Biochemist: The target is a DUF3310 domain-containing protein from Lactococcus.

Target sequence: MNDKTMKLYHTETREDYDALMDELESKGIKWYRGQKPQEFDGFEIHESKTILKVLGNVISYFSMSVYKNNYNGFELIEYKAKKDNINPNHYKFGDIESMDFVDAVLKYGKFKAYQSHYVFNVIKYLVRAPRKNGLEDLKKAKWNLDRLIKKMEVEDDTKI

Starting minibinder: MKRKYTREEKKELFEQMEEYGEKVIVKIFIGDSDGIEEDIRRLRELYEKLKRIDKDFLDKYIPEEIVKLIKKLFQ

Folding the sequences together gives this model.
């Protein structure tokens, strides 16, 4: 990858900004002083007009008006958090997005369809716990695993 | 007696400083130095004005890329 690749992101909401910071952290990208993306609040001063500049592995930021006046020849990515009722991008692992990881587990695990549902939820809640609901997410992960186990036990019992 | 600046006025000055800082950065990036000396002069003026008005505000929000640019240019 060329270290001089530039990407510009508009984050209209705090949720969009937070999701972008999670993605950038998963790629090892940092602010100029070496802070992790979540260790500096680049949204506060410009809010809905916040632009994030990622040049190589380094983050900077400025306002939308600065983009329009100085960067209008560069593509602007409208970055949106995933539209669900649960926190998007909770599953990122380094350079692999969490959906790619889950897809790999489900693809190579050879789970039945119902099993895949519970496996997916277990992974989702385990990854999410440190960043959102803590213990409650661990309990949800446990509930899904317990339910999977019970359904597999029932299957074994009916094979007489 | 110093003039009291509102947060919105400081934000406007800060955005003007960003404007000239990024203008210099872009010109360096694309290799087009037309007018760059004036842009550098205006960047310096805005940076120094913000520092006099509210150093804490400036230090909290100024992107480090612009800080490093200023240090390189104003030795």
């Amino acid at each position: 990858m060329n270290d001089k690749t530039m990407k510009l992101y508009h984050t209209e909401t705090r949720e969009d900004y937070d999701a972008l910071m999670d993605e950038l952290e998963s790629k090892g990208i940092k602010w100029y002083r070496g802070q992790k993306p979540q260790e500096f609040d680049g949204f506060e001063i410009h809010e809905s007009k916040t632009i994030l500049k990622v040049l190589g592995n380094v983050i900077s930021y400025f306002s939308m008006s600065v983009y329009k006046n100085n960067y209008n020849g560069f593509e602007l990515i409208e970055y949106k958090a995933k539209k669900d009722n649960i926190n998007p991008n909770h599953y990122k692992f380094g350079d692999i997005e969490s959906m790619d990881f889950v897809d790999a587990v489900l693809k190579y695990g050879k789970f039945k369809a119902y099993q895949s549902h519970y496996v997916f939820n277990v992974i989702k809640y385990l990854v999410r716990a440190p960043r959102k609901n803590g213990l409650e997410d661990l309990k949800k992960a446990k509930w899904n695993l317990d339910r999977l186990i019970k359904k597999m036990e029932v299957e074994d019992d009916t094979k007489i | 007696m110093k003039r009291k600046y509102t947060r919105e006025e400081k934000k406007e000055l800060f955005e003007q400083m960003e404007e000239y800082g990024e203008k210099v950065i872009v010109k360096i990036f694309i290799g087009d130095s037309d007018g760059i000396e004036e842009d550098i002069r205006r960047l310096r003026e805005l940076y120094e004005k913000l520092k006099r008005i509210d150093k804490d505000f400036l230090d909290k929000y100024i992107p480090e890329e612009i800080v490093k640019l200023i240090k390189k240019l104003f030795q």

Structural biologist: All structures and binding effects here are computed, not measured.

Biochemist: Will the swap E19->L, in the binder's first helix, let it engage the target more strongly?

Structural biologist: Yes, it is predicted to bind more strongly. The glutamate hydrogen-bonds to target N69 and N70. Leucine still lies against N69, bonds to N70 through its backbone, and adds contact with V66, while binder F29 picks up target L55. Covering the nonpolar valine plausibly pays more than exposed polar bonds do. This design becomes the template.

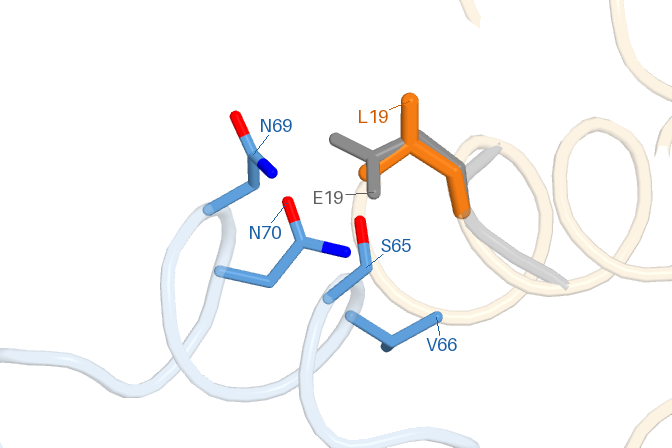
E19->L near target V66, N69 and N70, with the old side chain gray, the new one orange and target residues blue. Only one of the repeated predictions is pictured each time, with dashes for its possible hydrogen bonds; a bond that most other predictions lack is treated as absent in the text.

Biochemist: Would a design with D39->A, L46->Y and K68->R bind more weakly than the template, or more strongly?

Structural biologist: More strongly, by the prediction. Binder positions 39 and 46, in the second helix, make no lasting contact with the target before or after. In the fourth helix, arginine keeps the lysine's contact with target Y32 and adds a hydrogen bond to its backbone. Binder F57 also reaches target I45. The credit can't be divided among the swaps, and all three enter the template.

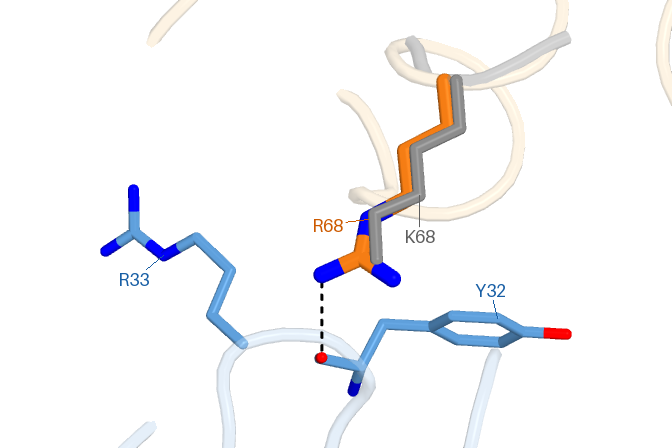
K68->R beside target Y32 and R33.

Biochemist: I only have budget for designs that improve binding. Does E65->K with R68->E qualify?

Structural biologist: It doesn't; predicted binding goes down. Both fourth-helix positions still touch target Y32, but neither hydrogen-bonds to it any longer. Binder E65 also gives up its salt bridge with target K53, and its replacement carries the same charge as that lysine. Either reversal could contribute, and the template stands.

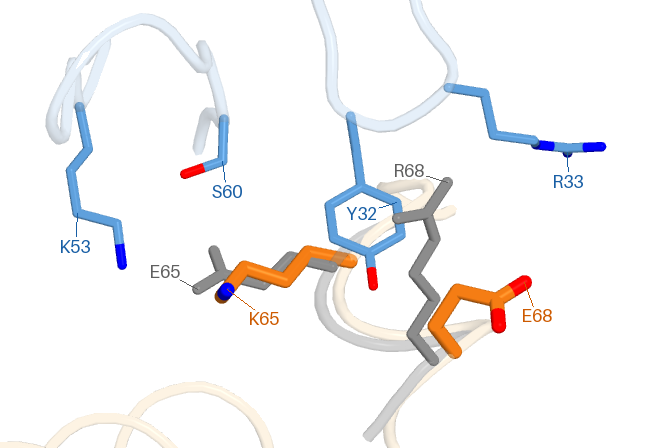
E65->K and R68->E with target Y32, R33, K53 and S60.

Biochemist: Were the binder to carry F29->L and E65->L, how would it fare?

Structural biologist: Far worse than the template, in the model, which can't place this binder on the target reliably. In the template, binder F29 in the first helix rests against target M6, L55 and F74. Leucine might cover that greasy patch less fully, and at 65 it cannot pair with target K53, but that is inference without a dependable structure.

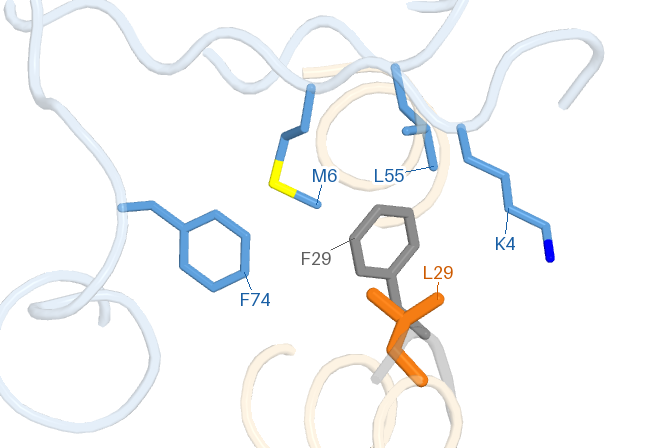
F29->L, laid onto the template's pose, near target K4, M6, L55 and F74.

Biochemist: Does E64->D favour binding or disfavour it?

Structural biologist: Neither, the prediction suggests. Both acids lie against target Y32 and R33 from the fourth helix. The aspartate forms a salt bridge with R33, and binder E65 gains contact with target S60, yet there is no net benefit. Either length of acid seems acceptable, and the template keeps E64.

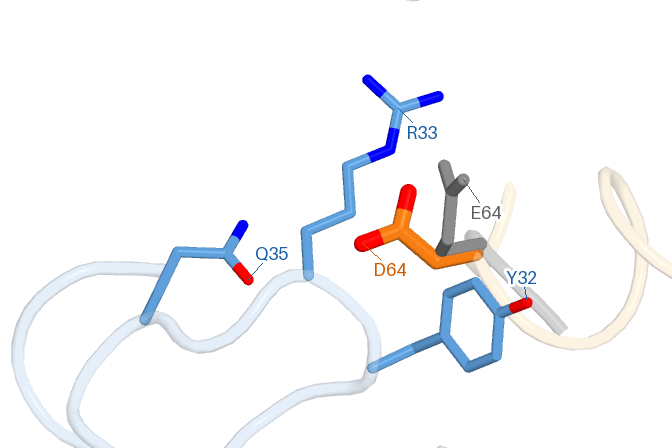
E64->D near target Y32, R33 and Q35.

Biochemist: Will E18->H together with Y61->E give a firmer hold on the target?

Structural biologist: No, the predicted hold is much weaker. In the first helix, histidine loses the glutamate's hydrogen bond and contact with target H46, bonding instead to the backbone of the target's Y61. The binder's own Y61, in the third helix, hydrogen-bonds to target E44, so glutamate there puts an acid beside an acid. Binder K11 and E15 also lose links to target I45 and H46, respectively. Repulsion is a reasonable suspect, though the swaps aren't separated.

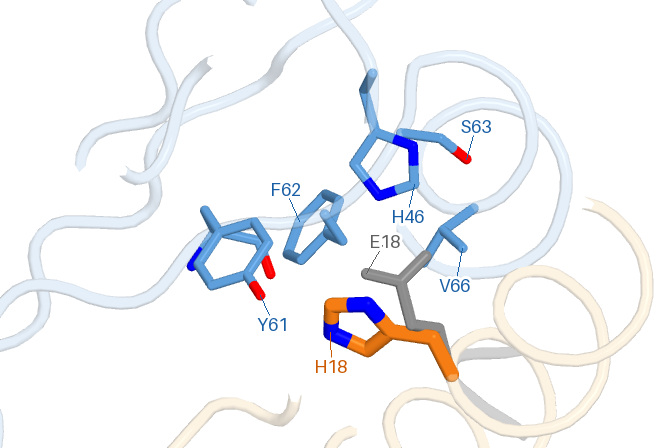
E18->H among target H46, Y61, F62, S63 and V66.

Biochemist: Would E65->K alone bind more weakly than the template, or more strongly?

Structural biologist: Far more weakly, the model says. Lysine still touches target Y32 but forfeits the hydrogen bond to it and the salt bridge with target K53. Binder F29 also slips off target M6. This isolates position 65, and suggests that a positive charge is a poor substitute for the acid facing K53. The drop is milder when R68->E comes along, which the contacts don't explain.

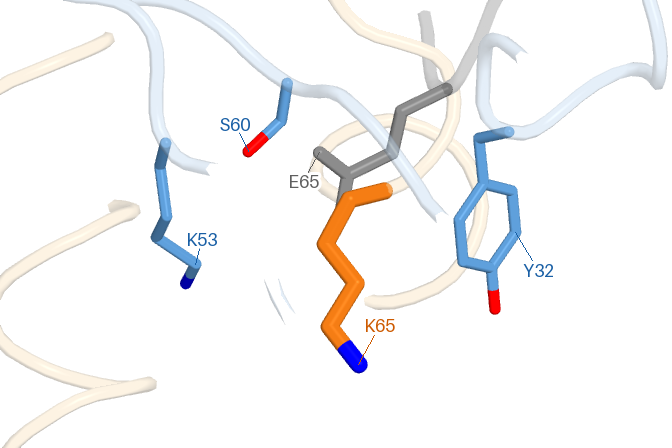
E65->K with target Y32, K53 and S60.

Biochemist: Does K23->R with P63->W earn a place in my budget?

Structural biologist: It doesn't; computed binding falls sharply. In the first helix, arginine keeps a hydrogen bond to target N70 and adds one to the backbone of N69. Tryptophan, replacing a loop proline, touches target S60 as well as target Y61. But binder F14 loses target H46, and binder F29 loses target M6 and F74. A bulky ring in that loop may shift how the binder sits, though neither swap is isolated.

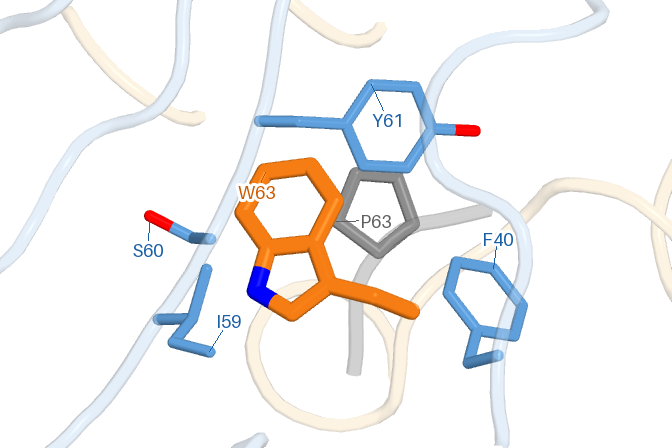
P63->W near target F40, I59, S60 and Y61.

Biochemist: If the binder carried R68->F, how would it compare with the template?

Structural biologist: Likely on par in predicted binding. Phenylalanine stays against target Y32 but can't bond to its backbone, and binder E65's hydrogen bond to Y32 goes too. Either those bonds are worth little or contact between the rings compensates. R68 stays, though arginine doesn't look essential.

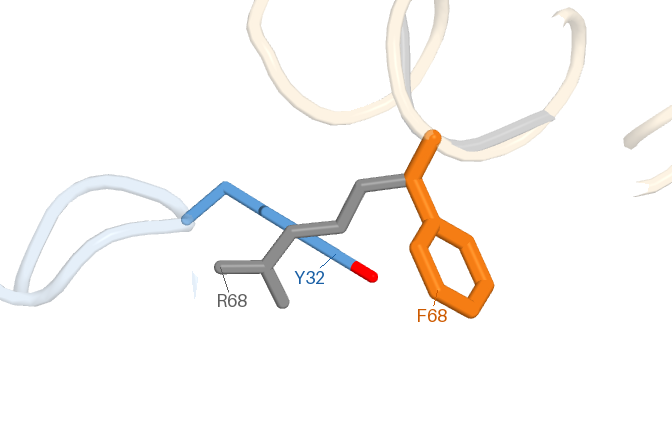
R68->F beside target Y32, with the old binder laid onto the new pose.

Biochemist: Do Y61->F and E65->V together help binding or hinder it?

Structural biologist: They are predicted to hinder it. Phenylalanine keeps the tyrosine's contacts with target E44 and I45, but lacks the hydroxyl that bonds to E44. Valine touches target Y32 without bonding to it or pairing with target K53. Both swaps strip a polar partner from a charged target residue, so either could be responsible.

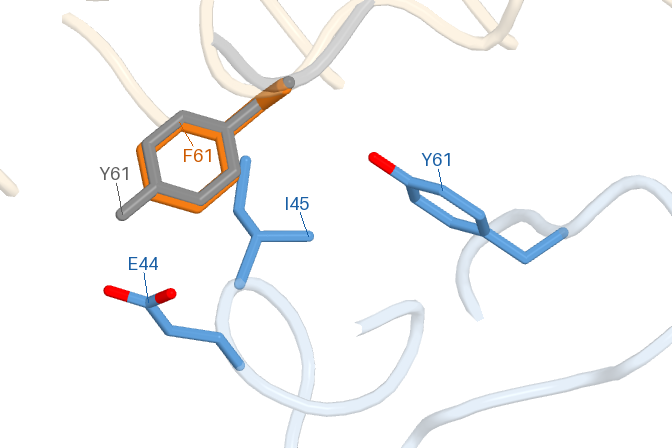
Binder Y61->F near target E44, I45 and Y61.

Biochemist: Will E15->Q, E22->D and E65->Q let the binder engage more strongly?

Structural biologist: No, far less strongly in the prediction. In the first helix, Q15 keeps the contacts with target H46 and S63. The shorter D22 gains a hydrogen bond to target N70 but no longer reaches target F62 or K53. Q65 bonds to target S60 in place of Y32 and has no charge. Target K53 thus loses its salt bridges to both positions, a plausible cause, although binder F29 also leaves target M6 and F74.

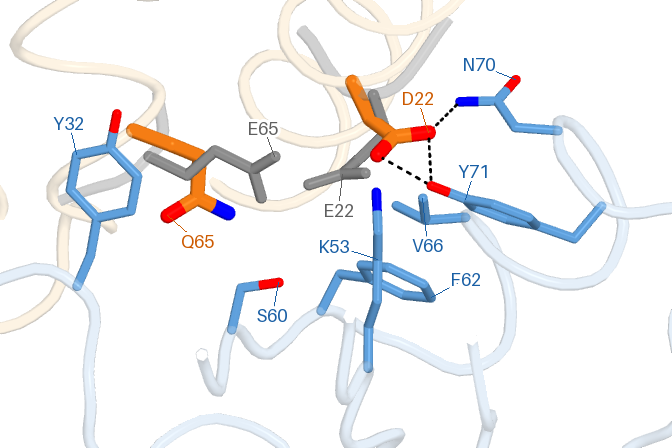
E22->D and E65->Q around target Y32, K53, S60, F62, V66, N70 and Y71.

Biochemist: Would K11->R with K60->R make for a weaker binder or a stronger one?

Structural biologist: Probably neither; they are predicted to be roughly equal. In the first helix, R11 leans on target I45 instead of bonding to its backbone. In the third, R60 preserves the salt bridge with target E44. Binder E15 gains a hydrogen bond to target S63, while it and binder F14 lose target H46. These changes may cancel, and the template keeps its lysines.

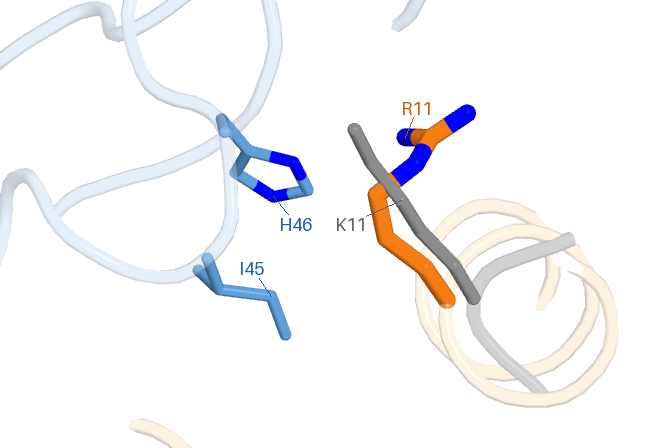
K11->R beside target I45 and H46.

Biochemist: On my budget, does E22->M with Y61->P qualify?

Structural biologist: It doesn't; predicted binding drops steeply, and no trustworthy arrangement of the complex emerges. Methionine couldn't reproduce binder E22's salt bridge with target K53 or its hydrogen bond to target Y71. Proline removes the ring that meets target E44 and I45, and may distort the third helix. These are chemical expectations only.

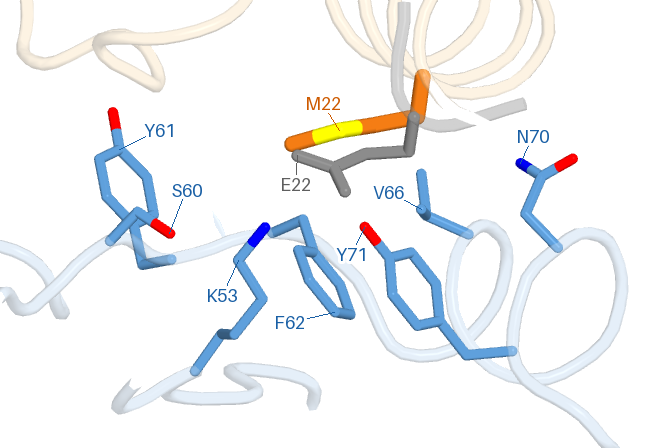
E22->M near target K53, S60, Y61, F62, V66, N70 and Y71.

Biochemist: Were the binder to carry K23->R and I25->L, how would it fare?

Structural biologist: Likely better than the template, as modelled. Arginine hydrogen-bonds to target N70, as the lysine does. Nearby in the first helix, isoleucine only grazes target K53 and Y71, and leucine just brushes K53. These contacts don't explain the gain, and neither swap can claim it alone. It does make P63->W the likelier culprit in the earlier pairing with K23->R. Both swaps join the template.

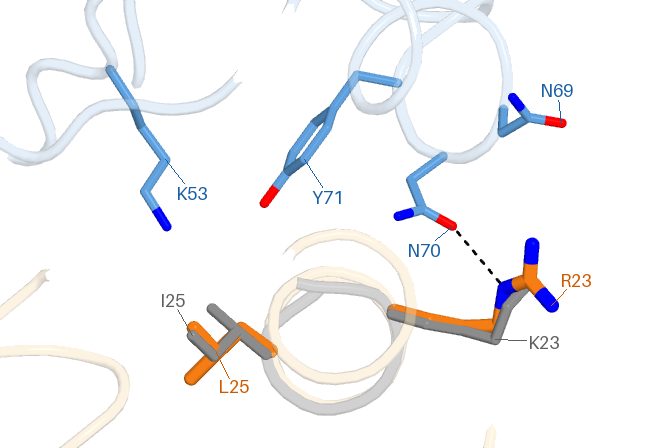
K23->R and I25->L with target K53, N69, N70 and Y71.

Biochemist: Does F29->A with E65->D favour binding or disfavour it?

Structural biologist: It disfavours it, by the computation. Aspartate keeps the salt bridge with target K53, with its hydrogen bond going to target S60 instead of Y32. Alanine loses the phenylalanine's contacts with target M6, L55 and F74. Binder V26 also leaves F74, and binder E64 loses a salt bridge with target R33. With the charge at 65 preserved, I suspect the uncovered greasy patch, though the shorter acid may contribute.

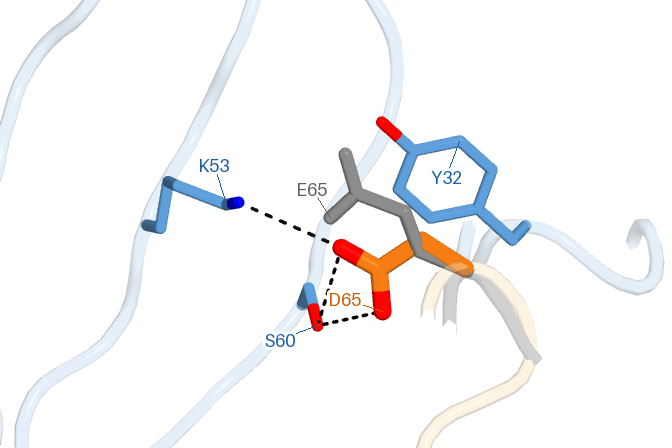
E65->D near target Y32, K53 and S60, with the old binder laid onto the new pose.

Biochemist: Will K60->R alone let the binder engage more strongly?

Structural biologist: No, about as strongly, according to the model. Lysine and arginine both form the salt bridge with target E44, so either positive side chain seems to serve. K60 stays.

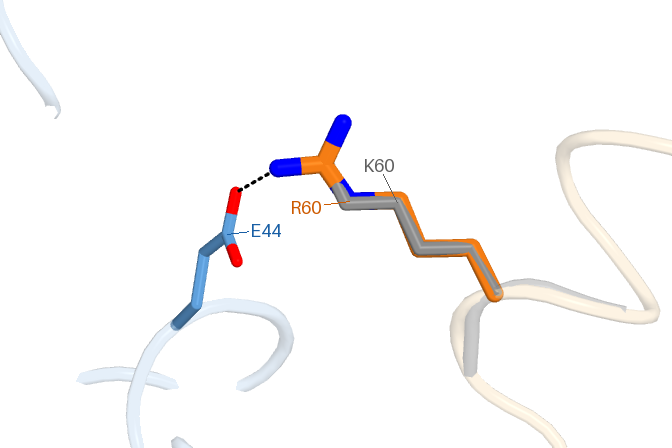
K60->R facing target E44, with the old binder laid onto the new pose.

Biochemist: Which design is best overall?

Structural biologist: The one carrying E19->L, K23->R, I25->L, D39->A, L46->Y and K68->R. It is predicted to bind far better than the start, with a confidently modelled interface.

Final sequence: MKRKYTREEKKELFEQMELYGERVLVKIFIGDSDGIEEAIRRLREYYEKLKRIDKDFLDKYIPEEIVRLIKKLFQ

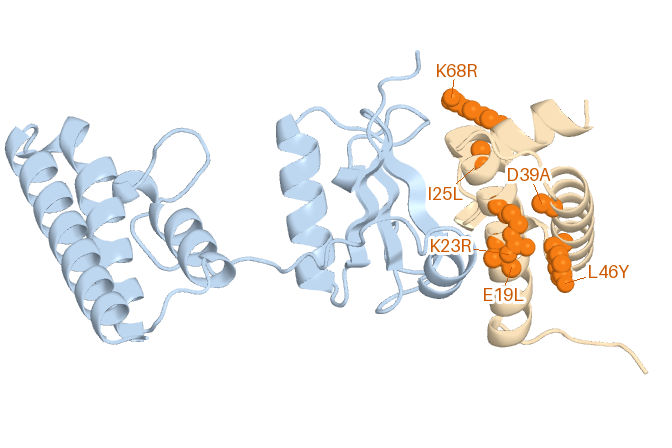
The whole final complex, with the target pale blue, the binder pale orange and side chains that differ from the start as orange spheres.

Biochemist: So what does this target want from a binder?

Structural biologist: The predictions favour acids around target K53, supplied by binder E22 and E65, with the clearest evidence at 65. They favour nonpolar cover from binder L19 over target V66, and apparently from the ring of binder F29 over target M6, L55 and F74. Target E44 seems suited to binder Y61's hydroxyl and a positive side chain at 60, while binder F14 and E18 meet target H46. Binder R23 and L25 are favoured as a pair. There is latitude at binder 64, for either acid, and at 68, for arginine or phenylalanine against target Y32.

The clearest thing to avoid is lysine at binder 65. Combined swaps also argue against a neutral residue there, shortening or neutralising E22, shrinking F29, histidine at 18, an acid or proline at 61, and a bulky replacement for P63.